# Changing a nanobody against a DUF2007 domain-containing protein

The target is a DUF2007 domain-containing protein from Bacillota.

Target sequence: MQYKTDMETYLRLKQCLSELYPEVEVALLQSDPVLKQLGFVENVPCIIELNITEEQRNVIRDKVIQFEIDAFNTIDGEDPSENSEDYKNYCRYGWLFDFL

Starting nanobody, numbered sequentially along the chain: EVQLVESGGGLVQAGGSLRLSCVASGISSNLRNAAWYRQPPGNERDWVATISITRPKYADSVKGRFTVSRDNAKNTLYLQMNSLEPEDTATYYCWDDFNEIWGQGTLVTVSS

Co-folded model of the target and the binder:
């Protein structure tokens, strides 16, 4: 499946997949050479291809839900972000739940 | 580039309600990892609520009165504020953990 995104998101996705589920690969199909040539845009638009099965997608989503469970299993009323390595893991990978 | 714009603030009497909105723009934002903070006049920025996939969290001072929610189609984070009290007076900020950016803030003033 192809996605329009940007180079920062592509690189982040590639890194996150390599860490969570390296069998799933993402390919860079093209970037916008006009914006690169102008030097105006540091985050260049691109098109990527993600070869992922529904089962692989569900595995990644289940991992993300587990990160949420771990991060938000905190004392009521406390900011989950302050002292939790688990919250950092959730923030690192949580966006994948909607992206994939 | 990602930008966050809060809106919905204003002057309200104690016991009243307001709904704040935070609209995210840009390719990389979806507000999945986002939160509301507030800065009372002359004080530090305090955490209010954090959105999540299934289990949002709230500061004790707002629990039961405030509700955070998200509309994925509109790329918008909401804060519904009920039973407002004068101590809720603050500038409210949206925070996006994914992009590590703040909005510009929206002022809420609760009069007695």

Every structure and binding outcome here comes from computation, with no experimental measurements behind it.

## Trial 1: Asn33Tyr

The binder's Asn33, in CDR1, rested against the target's Cys91. For this binder, Asn33Tyr was predicted to hinder binding. The variant had no reliable pose, but the aromatic ring may have been too large to sit beside that target helix. The starting design remained the parent, the design to beat.

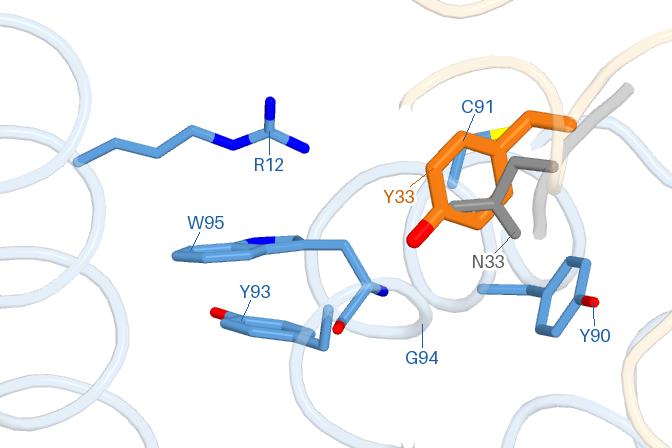
Asn33Tyr near target Tyr90, Cys91 and Trp95, with the old side chain gray, the new one orange and target residues blue. Here and below, any dashes link polar atoms that lie close in one sampled model; the text follows the consensus of the predictions, so the two can differ.

## Trial 2: Thr50Leu

Thr50, in CDR2, packed against the target's Phe72, Pro80 and Tyr87. Following Thr50Leu, the binder was expected to bind much less tightly, and the change was dropped. No convincing complex emerged. Leucine generally suits hydrophobic neighbors, but this spot may have required threonine's particular shape or polarity.

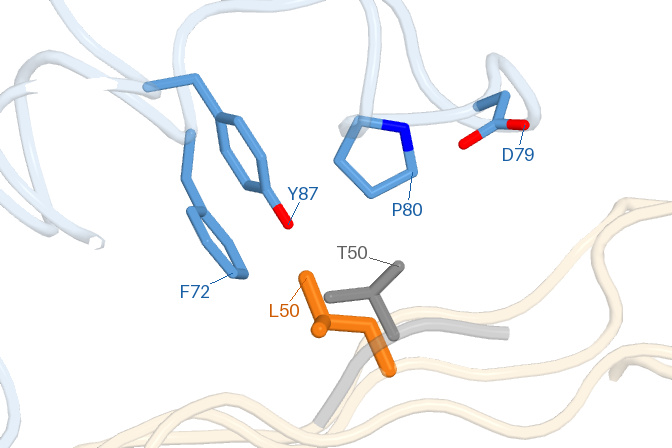
Thr50Leu with target Phe72, Asp79, Pro80 and Tyr87.

## Trial 3: Thr54Ser

Thr54, in CDR2, hydrogen-bonded to the target's Glu68 through both backbone and side chain. Against the parent, Thr54Ser was computed to be about equivalent, so threonine stayed. Serine preserved that bonding, and the binder's Ser52 picked up contact with target Tyr90. Threonine's methyl group apparently contributed little.

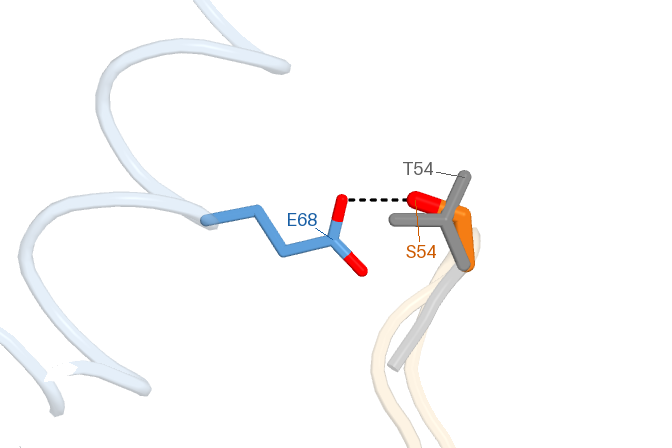
Thr54Ser beside target Glu68.

## Trial 4: Asn33Trp and Asp97Tyr

Asn33 touched the target's Cys91, while Asp97, in CDR3, lay against target Tyr87 and Cys91 and hydrogen-bonded to Tyr87. The Asn33Trp and Asp97Tyr mutant was predicted to bind far less avidly than the parent and was discarded. Its placement was uncertain. Large rings may have crowded the same stretch of helix, though neither change could be blamed individually.

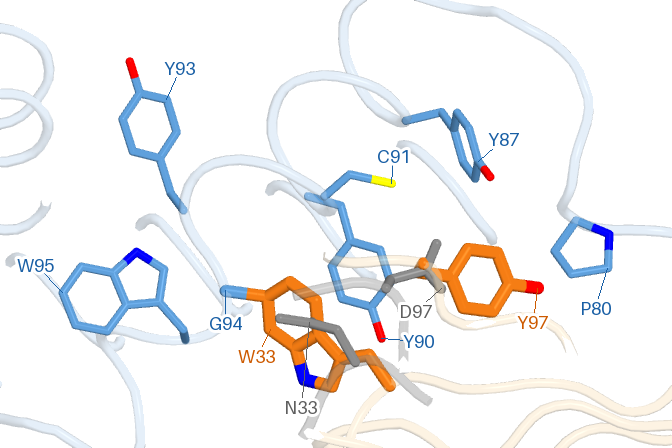
Asn33Trp and Asp97Tyr near target Tyr87, Tyr90, Cys91 and Trp95.

## Trial 5: Thr50Gly and Tyr58Trp

Thr50 met the target's Phe72, Pro80 and Tyr87, whereas Tyr58, also in CDR2, only grazed target Gly77. Together, Thr50Gly and Tyr58Trp appeared to impair modelled binding severely, and neither was kept. There was no dependable pose to inspect. Glycine would have removed threonine's packing, but the added bulk at position 58 could also have mattered.

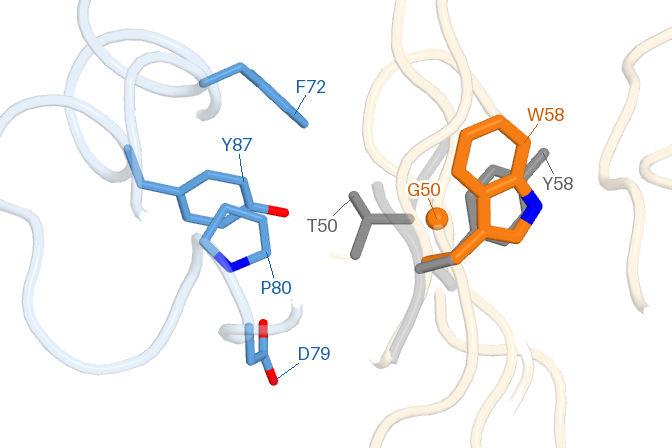
Thr50Gly and Tyr58Trp laid onto the parent's pose, with target Phe72, Asp79, Pro80 and Tyr87.

## Trial 6: Tyr58Gly

This trial changed only Tyr58, with its glancing contact to the target's Gly77. For this binder, Tyr58Gly was roughly neutral for predicted binding, and the parent was retained. Glycine still skimmed Gly77, suggesting that the tyrosine ring did little at the interface.

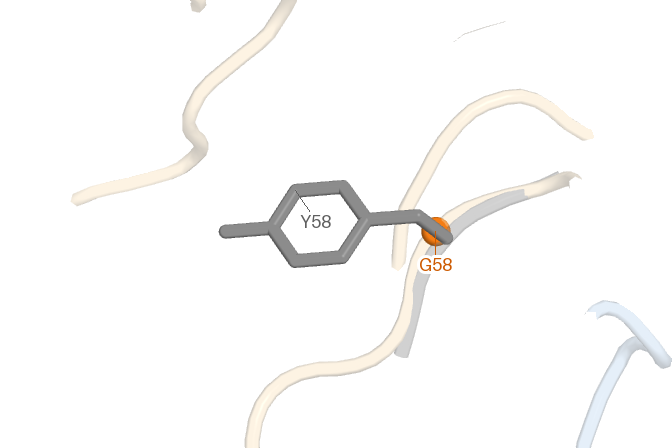
Tyr58Gly, with no target residue close enough to be drawn.

## Trial 7: Thr50Met

Methionine offered a long, flexible side chain where Thr50 sat against the target's Phe72, Pro80 and Tyr87. With Thr50Met, the binder was expected to hold the target less tightly, so it was set aside. The model could not place it with confidence. Flexibility apparently did not make up for a poorer match to the site.

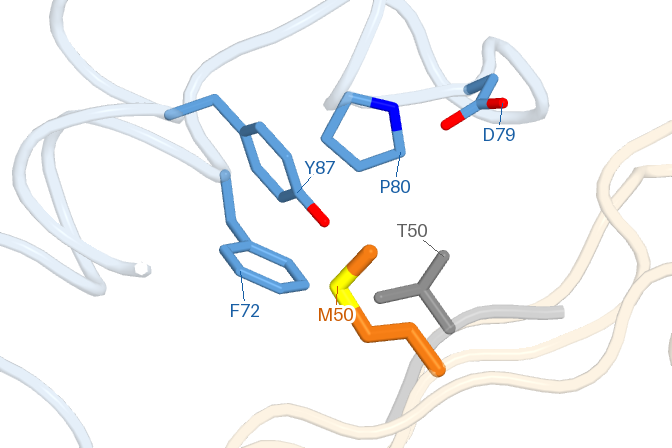
Thr50Met with target Phe72, Asp79, Pro80 and Tyr87.

## Trial 8: Thr50Val

Valine nearly matched the shape of Thr50, putting a methyl in place of its hydroxyl beside the target's Phe72, Pro80 and Tyr87. Relative to the parent, Thr50Val was computed to be weaker and was not adopted. It too lacked a trustworthy pose. Size alone therefore seemed insufficient to explain this position. The hydroxyl may have mattered, although it showed no hydrogen bond to the target.

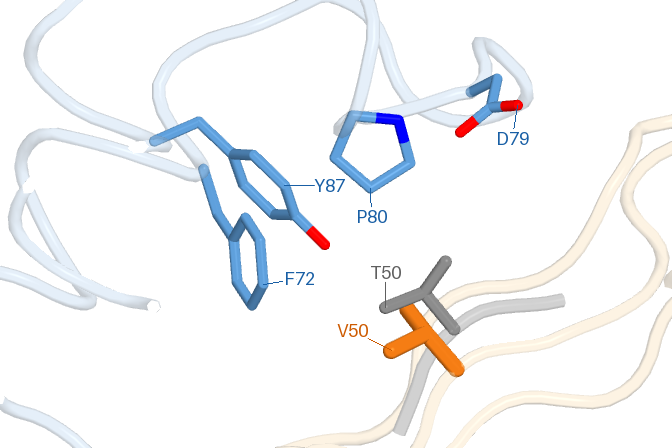
Thr50Val with target Phe72, Asp79, Pro80 and Tyr87.

## Trial 9: Thr54Pro

Thr54 engaged the target's Glu68 with its backbone as well as its hydroxyl. The Thr54Pro mutant was predicted to bind much less avidly than the parent and went no further. No clear binding arrangement was found. Proline has no backbone NH to donate and restricts loop geometry, so it probably disrupted the backbone's hold on Glu68.

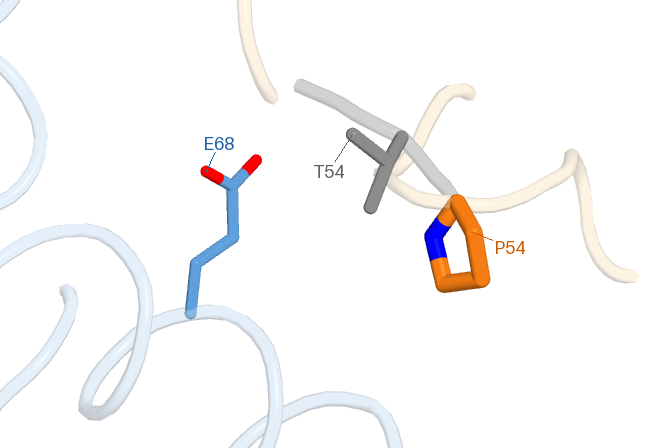
Thr54Pro beside target Glu68.

## Trial 10: Ser52Tyr

Ser52, in CDR2, hydrogen-bonded to the target's Glu68 and packed against both Glu68 and Phe72. Ser52Tyr appeared to impair computed binding, leaving the parent in place. The resulting pose was unreliable, but a plausible reading is that CDR2 lay too close to the target helix to admit a ring.

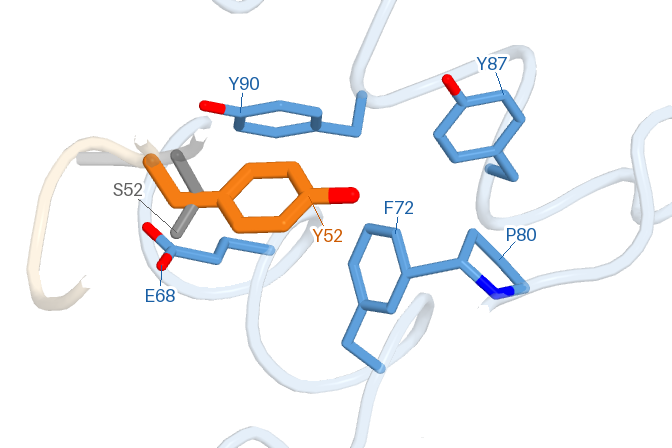
Ser52Tyr among target Glu68, Phe72, Pro80, Tyr87 and Tyr90.

## Trial 11: Ser28Asp and Tyr58Lys

Ser28, in CDR1, hydrogen-bonded to the target's Asp6 and Thr9, and Tyr58 brushed target Gly77. For this binder, Ser28Asp with Tyr58Lys was predicted to hinder binding greatly, and both were rejected. The complex could not be modelled convincingly. An aspartate facing Asp6 could have caused charge repulsion, though its effect was not separated from the lysine's.

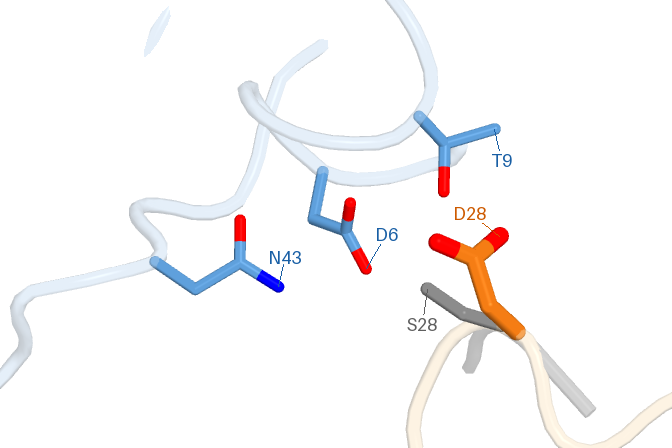
Ser28Asp, with the variant laid onto the parent's pose, near target Asp6, Thr9 and Asn43.

## Trial 12: Asn33Ser and Arg55Leu

Asn33 contacted the target's Cys91. Arg55, in CDR2, lay against target Glu68 and Phe72, with a backbone hydrogen bond to Glu68. Following Asn33Ser and Arg55Leu, the binder was expected to bind more tightly, and it became the new parent.

Ser33 still touched Cys91, while Leu55 kept arginine's contacts and added target Ile69. The binder's Arg32 gained a backbone hydrogen bond to target Tyr90 and contact with Gly94, and framework Asn72 hydrogen-bonded to target Asp98. In CDR3, Asp97 lost its hydrogen bond to target Tyr87, and Phe98 left target Trp95. A smaller residue may have let CDR1 settle closer, or leucine may have better suited its nonpolar neighbors. The trial could not apportion the credit.

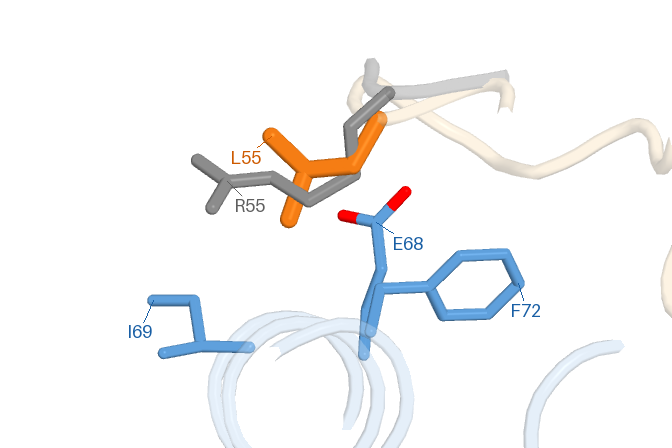
Arg55Leu with target Glu68, Ile69 and Phe72.

## Trial 13: Ser52Tyr

Ser52Tyr was tried again in the new parent, where serine still bonded to the target's Glu68 and touched Phe72. Against this parent, the computed binding was far weaker, so serine stayed. Once more no credible pose appeared, consistent with too little room for tyrosine in either background.

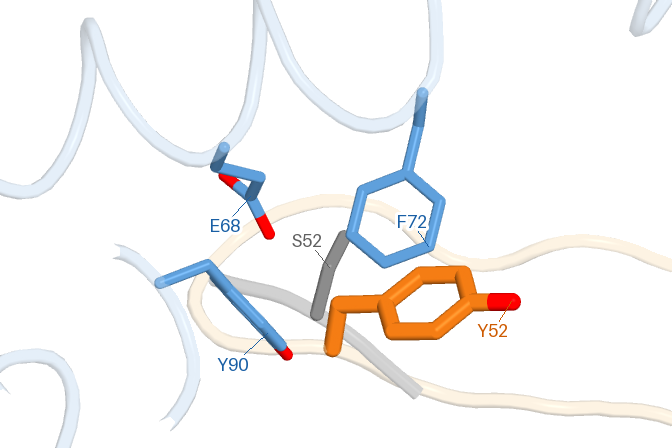
Ser52Tyr near target Glu68, Phe72 and Tyr90.

## Trial 14: Ile53Val

Ile53, in CDR2, packed against the target's Ile65, Tyr90 and Phe97, and its backbone hydrogen-bonded to target Glu68 and Tyr90. The Ile53Val mutant was predicted to bind less avidly than the parent and was not kept. Valine preserved the backbone bonds and aromatic contacts but no longer reached Ile65. Being a carbon shorter, it probably filled this hydrophobic patch less completely.

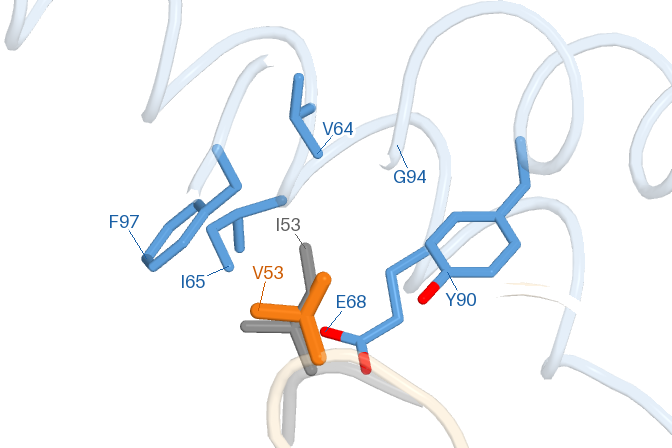
Ile53Val among target Ile65, Glu68, Tyr90 and Phe97.

## Trial 15: Ile53Leu

Leucine matched the size of Ile53 but branched differently, at the site lined by the target's Ile65, Tyr90 and Phe97. Ile53Leu appeared to impair modelled binding, and isoleucine was retained.

Leu53 kept the backbone bonds but traded packing on Ile65 for Glu68. The binder's Ser52 gained contact with target Tyr90, while Arg32 left target Gly94. Framework Arg70 and Asn72 lost their salt bridge and hydrogen bond, respectively, to target Asp98. The different branching may have shifted the binder, suggesting that shape mattered alongside hydrophobicity.

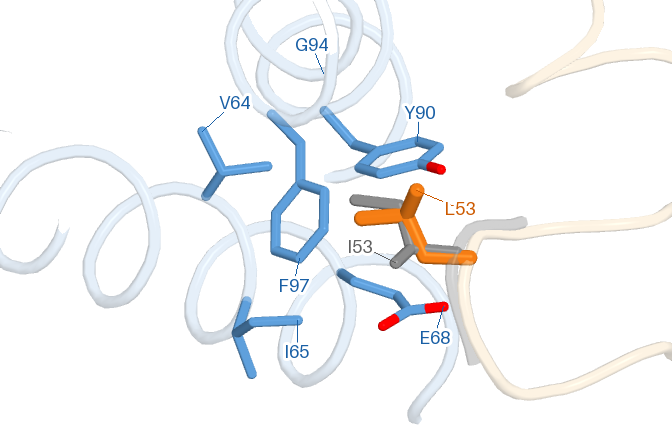
Ile53Leu among target Ile65, Glu68, Tyr90 and Phe97.

## Trial 16: Asp97Pro

In this parent, Asp97 rested on the target's Tyr87 and Cys91. For this binder, Asp97Pro was predicted to hinder binding and was dropped.

Pro97 touched only Cys91. The binder's Ser33 and Tyr37 gained packing with target Tyr90 and Asp79, respectively, but Leu55 lost its backbone bond to target Glu68 and its packing on Glu68 and Phe72. A stiffer CDR3 may have tilted the binder at CDR2's expense.

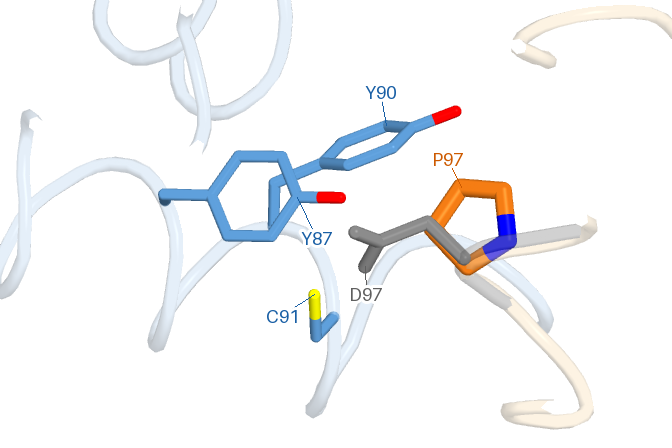
Asp97Pro near target Tyr87, Tyr90 and Cys91, with the old binder laid onto the new pose.

## Trial 17: Leu55Arg and Asp97Lys

Leu55 contacted the target's Glu68, Ile69 and Phe72, and Asp97 met target Tyr87 and Cys91. After Leu55Arg and Asp97Lys, the binder was expected to bind far less tightly, so the parent stood. No pose was well supported. Restoring arginine may have cost nonpolar packing, while lysine brought length and positive charge toward the helix carrying target Lys88. Either could have contributed.

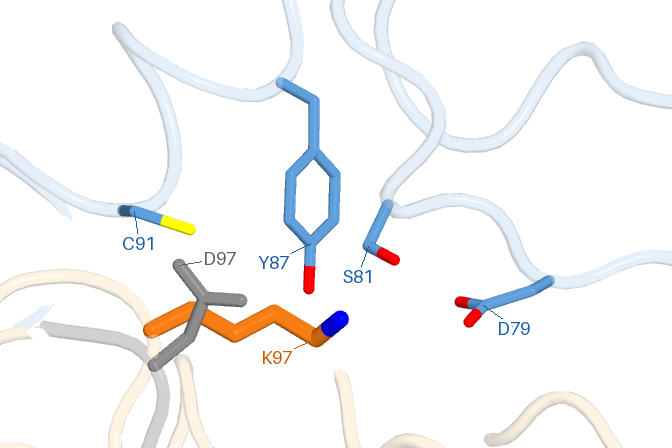
Asp97Lys near target Asp79, Ser81, Tyr87 and Cys91.

## Trial 18: Thr54Ile

Thr54 still made backbone and side-chain hydrogen bonds to the target's Glu68. Compared with the parent, Thr54Ile was computed to be stronger and was carried forward.

Ile54 gave up the hydroxyl's bond, kept the backbone bond, and packed against target Ile65 and Glu68. The binder's Ile53 lost its backbone bond to target Tyr90, and Leu55 stopped packing on target Glu68 and Phe72. The new hydrophobic contact apparently outweighed these losses. With the serine and proline results, this suggested that the backbone bond mattered more than the hydroxyl.

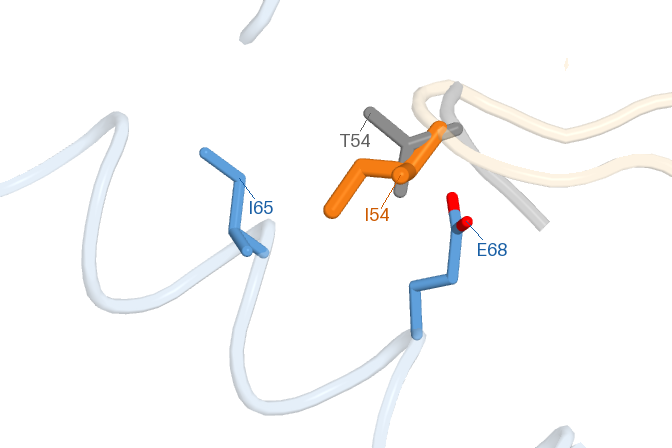
Thr54Ile with target Ile65 and Glu68.

## Trial 19: Ser52Ala

Ser52 hydrogen-bonded to the target's Glu68 and lay against Glu68 and Phe72. The Ser52Ala mutant was predicted to bind more avidly than the parent and replaced it. Ala52 touched only Phe72, and the binder's Lys57 gained a hydrogen bond to the backbone of target Thr74. A small nonpolar group may have suited this tight spot better, though the contacts did not fully explain the gain.

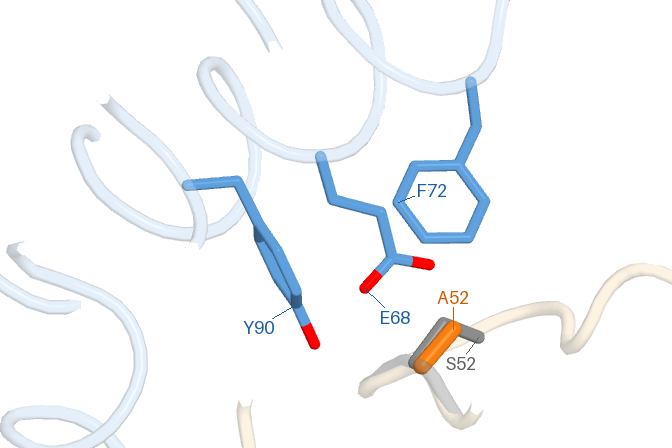
Ser52Ala near target Glu68, Phe72 and Tyr90.

## The final design

The best design carried Asn33Ser, Ser52Ala, Thr54Ile and Arg55Leu. It was predicted to bind far better than the starting nanobody, with moderate confidence in the modelled interface.

Final sequence: EVQLVESGGGLVQAGGSLRLSCVASGISSNLRSAAWYRQPPGNERDWVATIAIILPKYADSVKGRFTVSRDNAKNTLYLQMNSLEPEDTATYYCWDDFNEIWGQGTLVTVSS

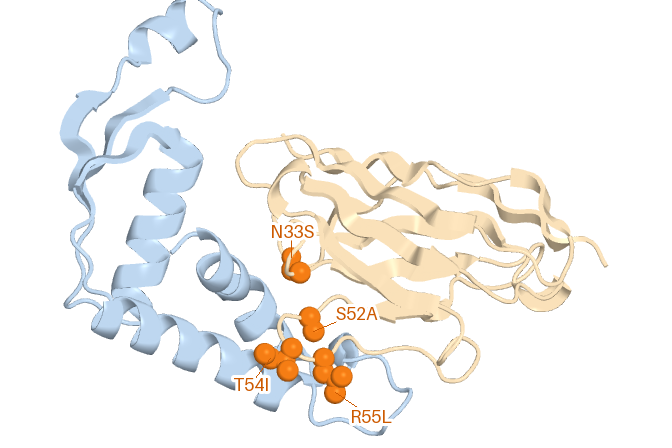
The whole final complex, with the target pale blue, the binder pale orange and side chains that differ from the start as orange spheres.

## What this target wants from a binder

The predictions favored a closely fitted, largely nonpolar CDR2 whose backbone at positions 53 to 55 hydrogen-bonded to the target's Glu68. The preferred side chains were a small alanine at 52 against target Phe72, isoleucine at 53 against Tyr90 and Phe97, and isoleucine at 54 against Ile65. Threonine at 50, against target Phe72, Pro80 and Tyr87, outperformed every replacement tried. Serine at 33 and leucine at 55 were favored as a pair, and Asp97 was best left in place, ending in a salt bridge with target Lys88.

Other contacts in the final model went untested. The binder's Arg32 and Arg70 formed salt bridges with target Asp98, while Tyr37, Trp47 and Lys57 engaged the target loop from Thr74 to Asp79. The binder's Phe98 lay against target Arg12, Cys91 and Arg92.

The predictions argued against large rings at binder positions 33 and 52, valine or leucine at 53, and proline at 54 or 97. Aspartate at 28 and tyrosine or lysine at 97 were also suspect, though each was tried only alongside another change.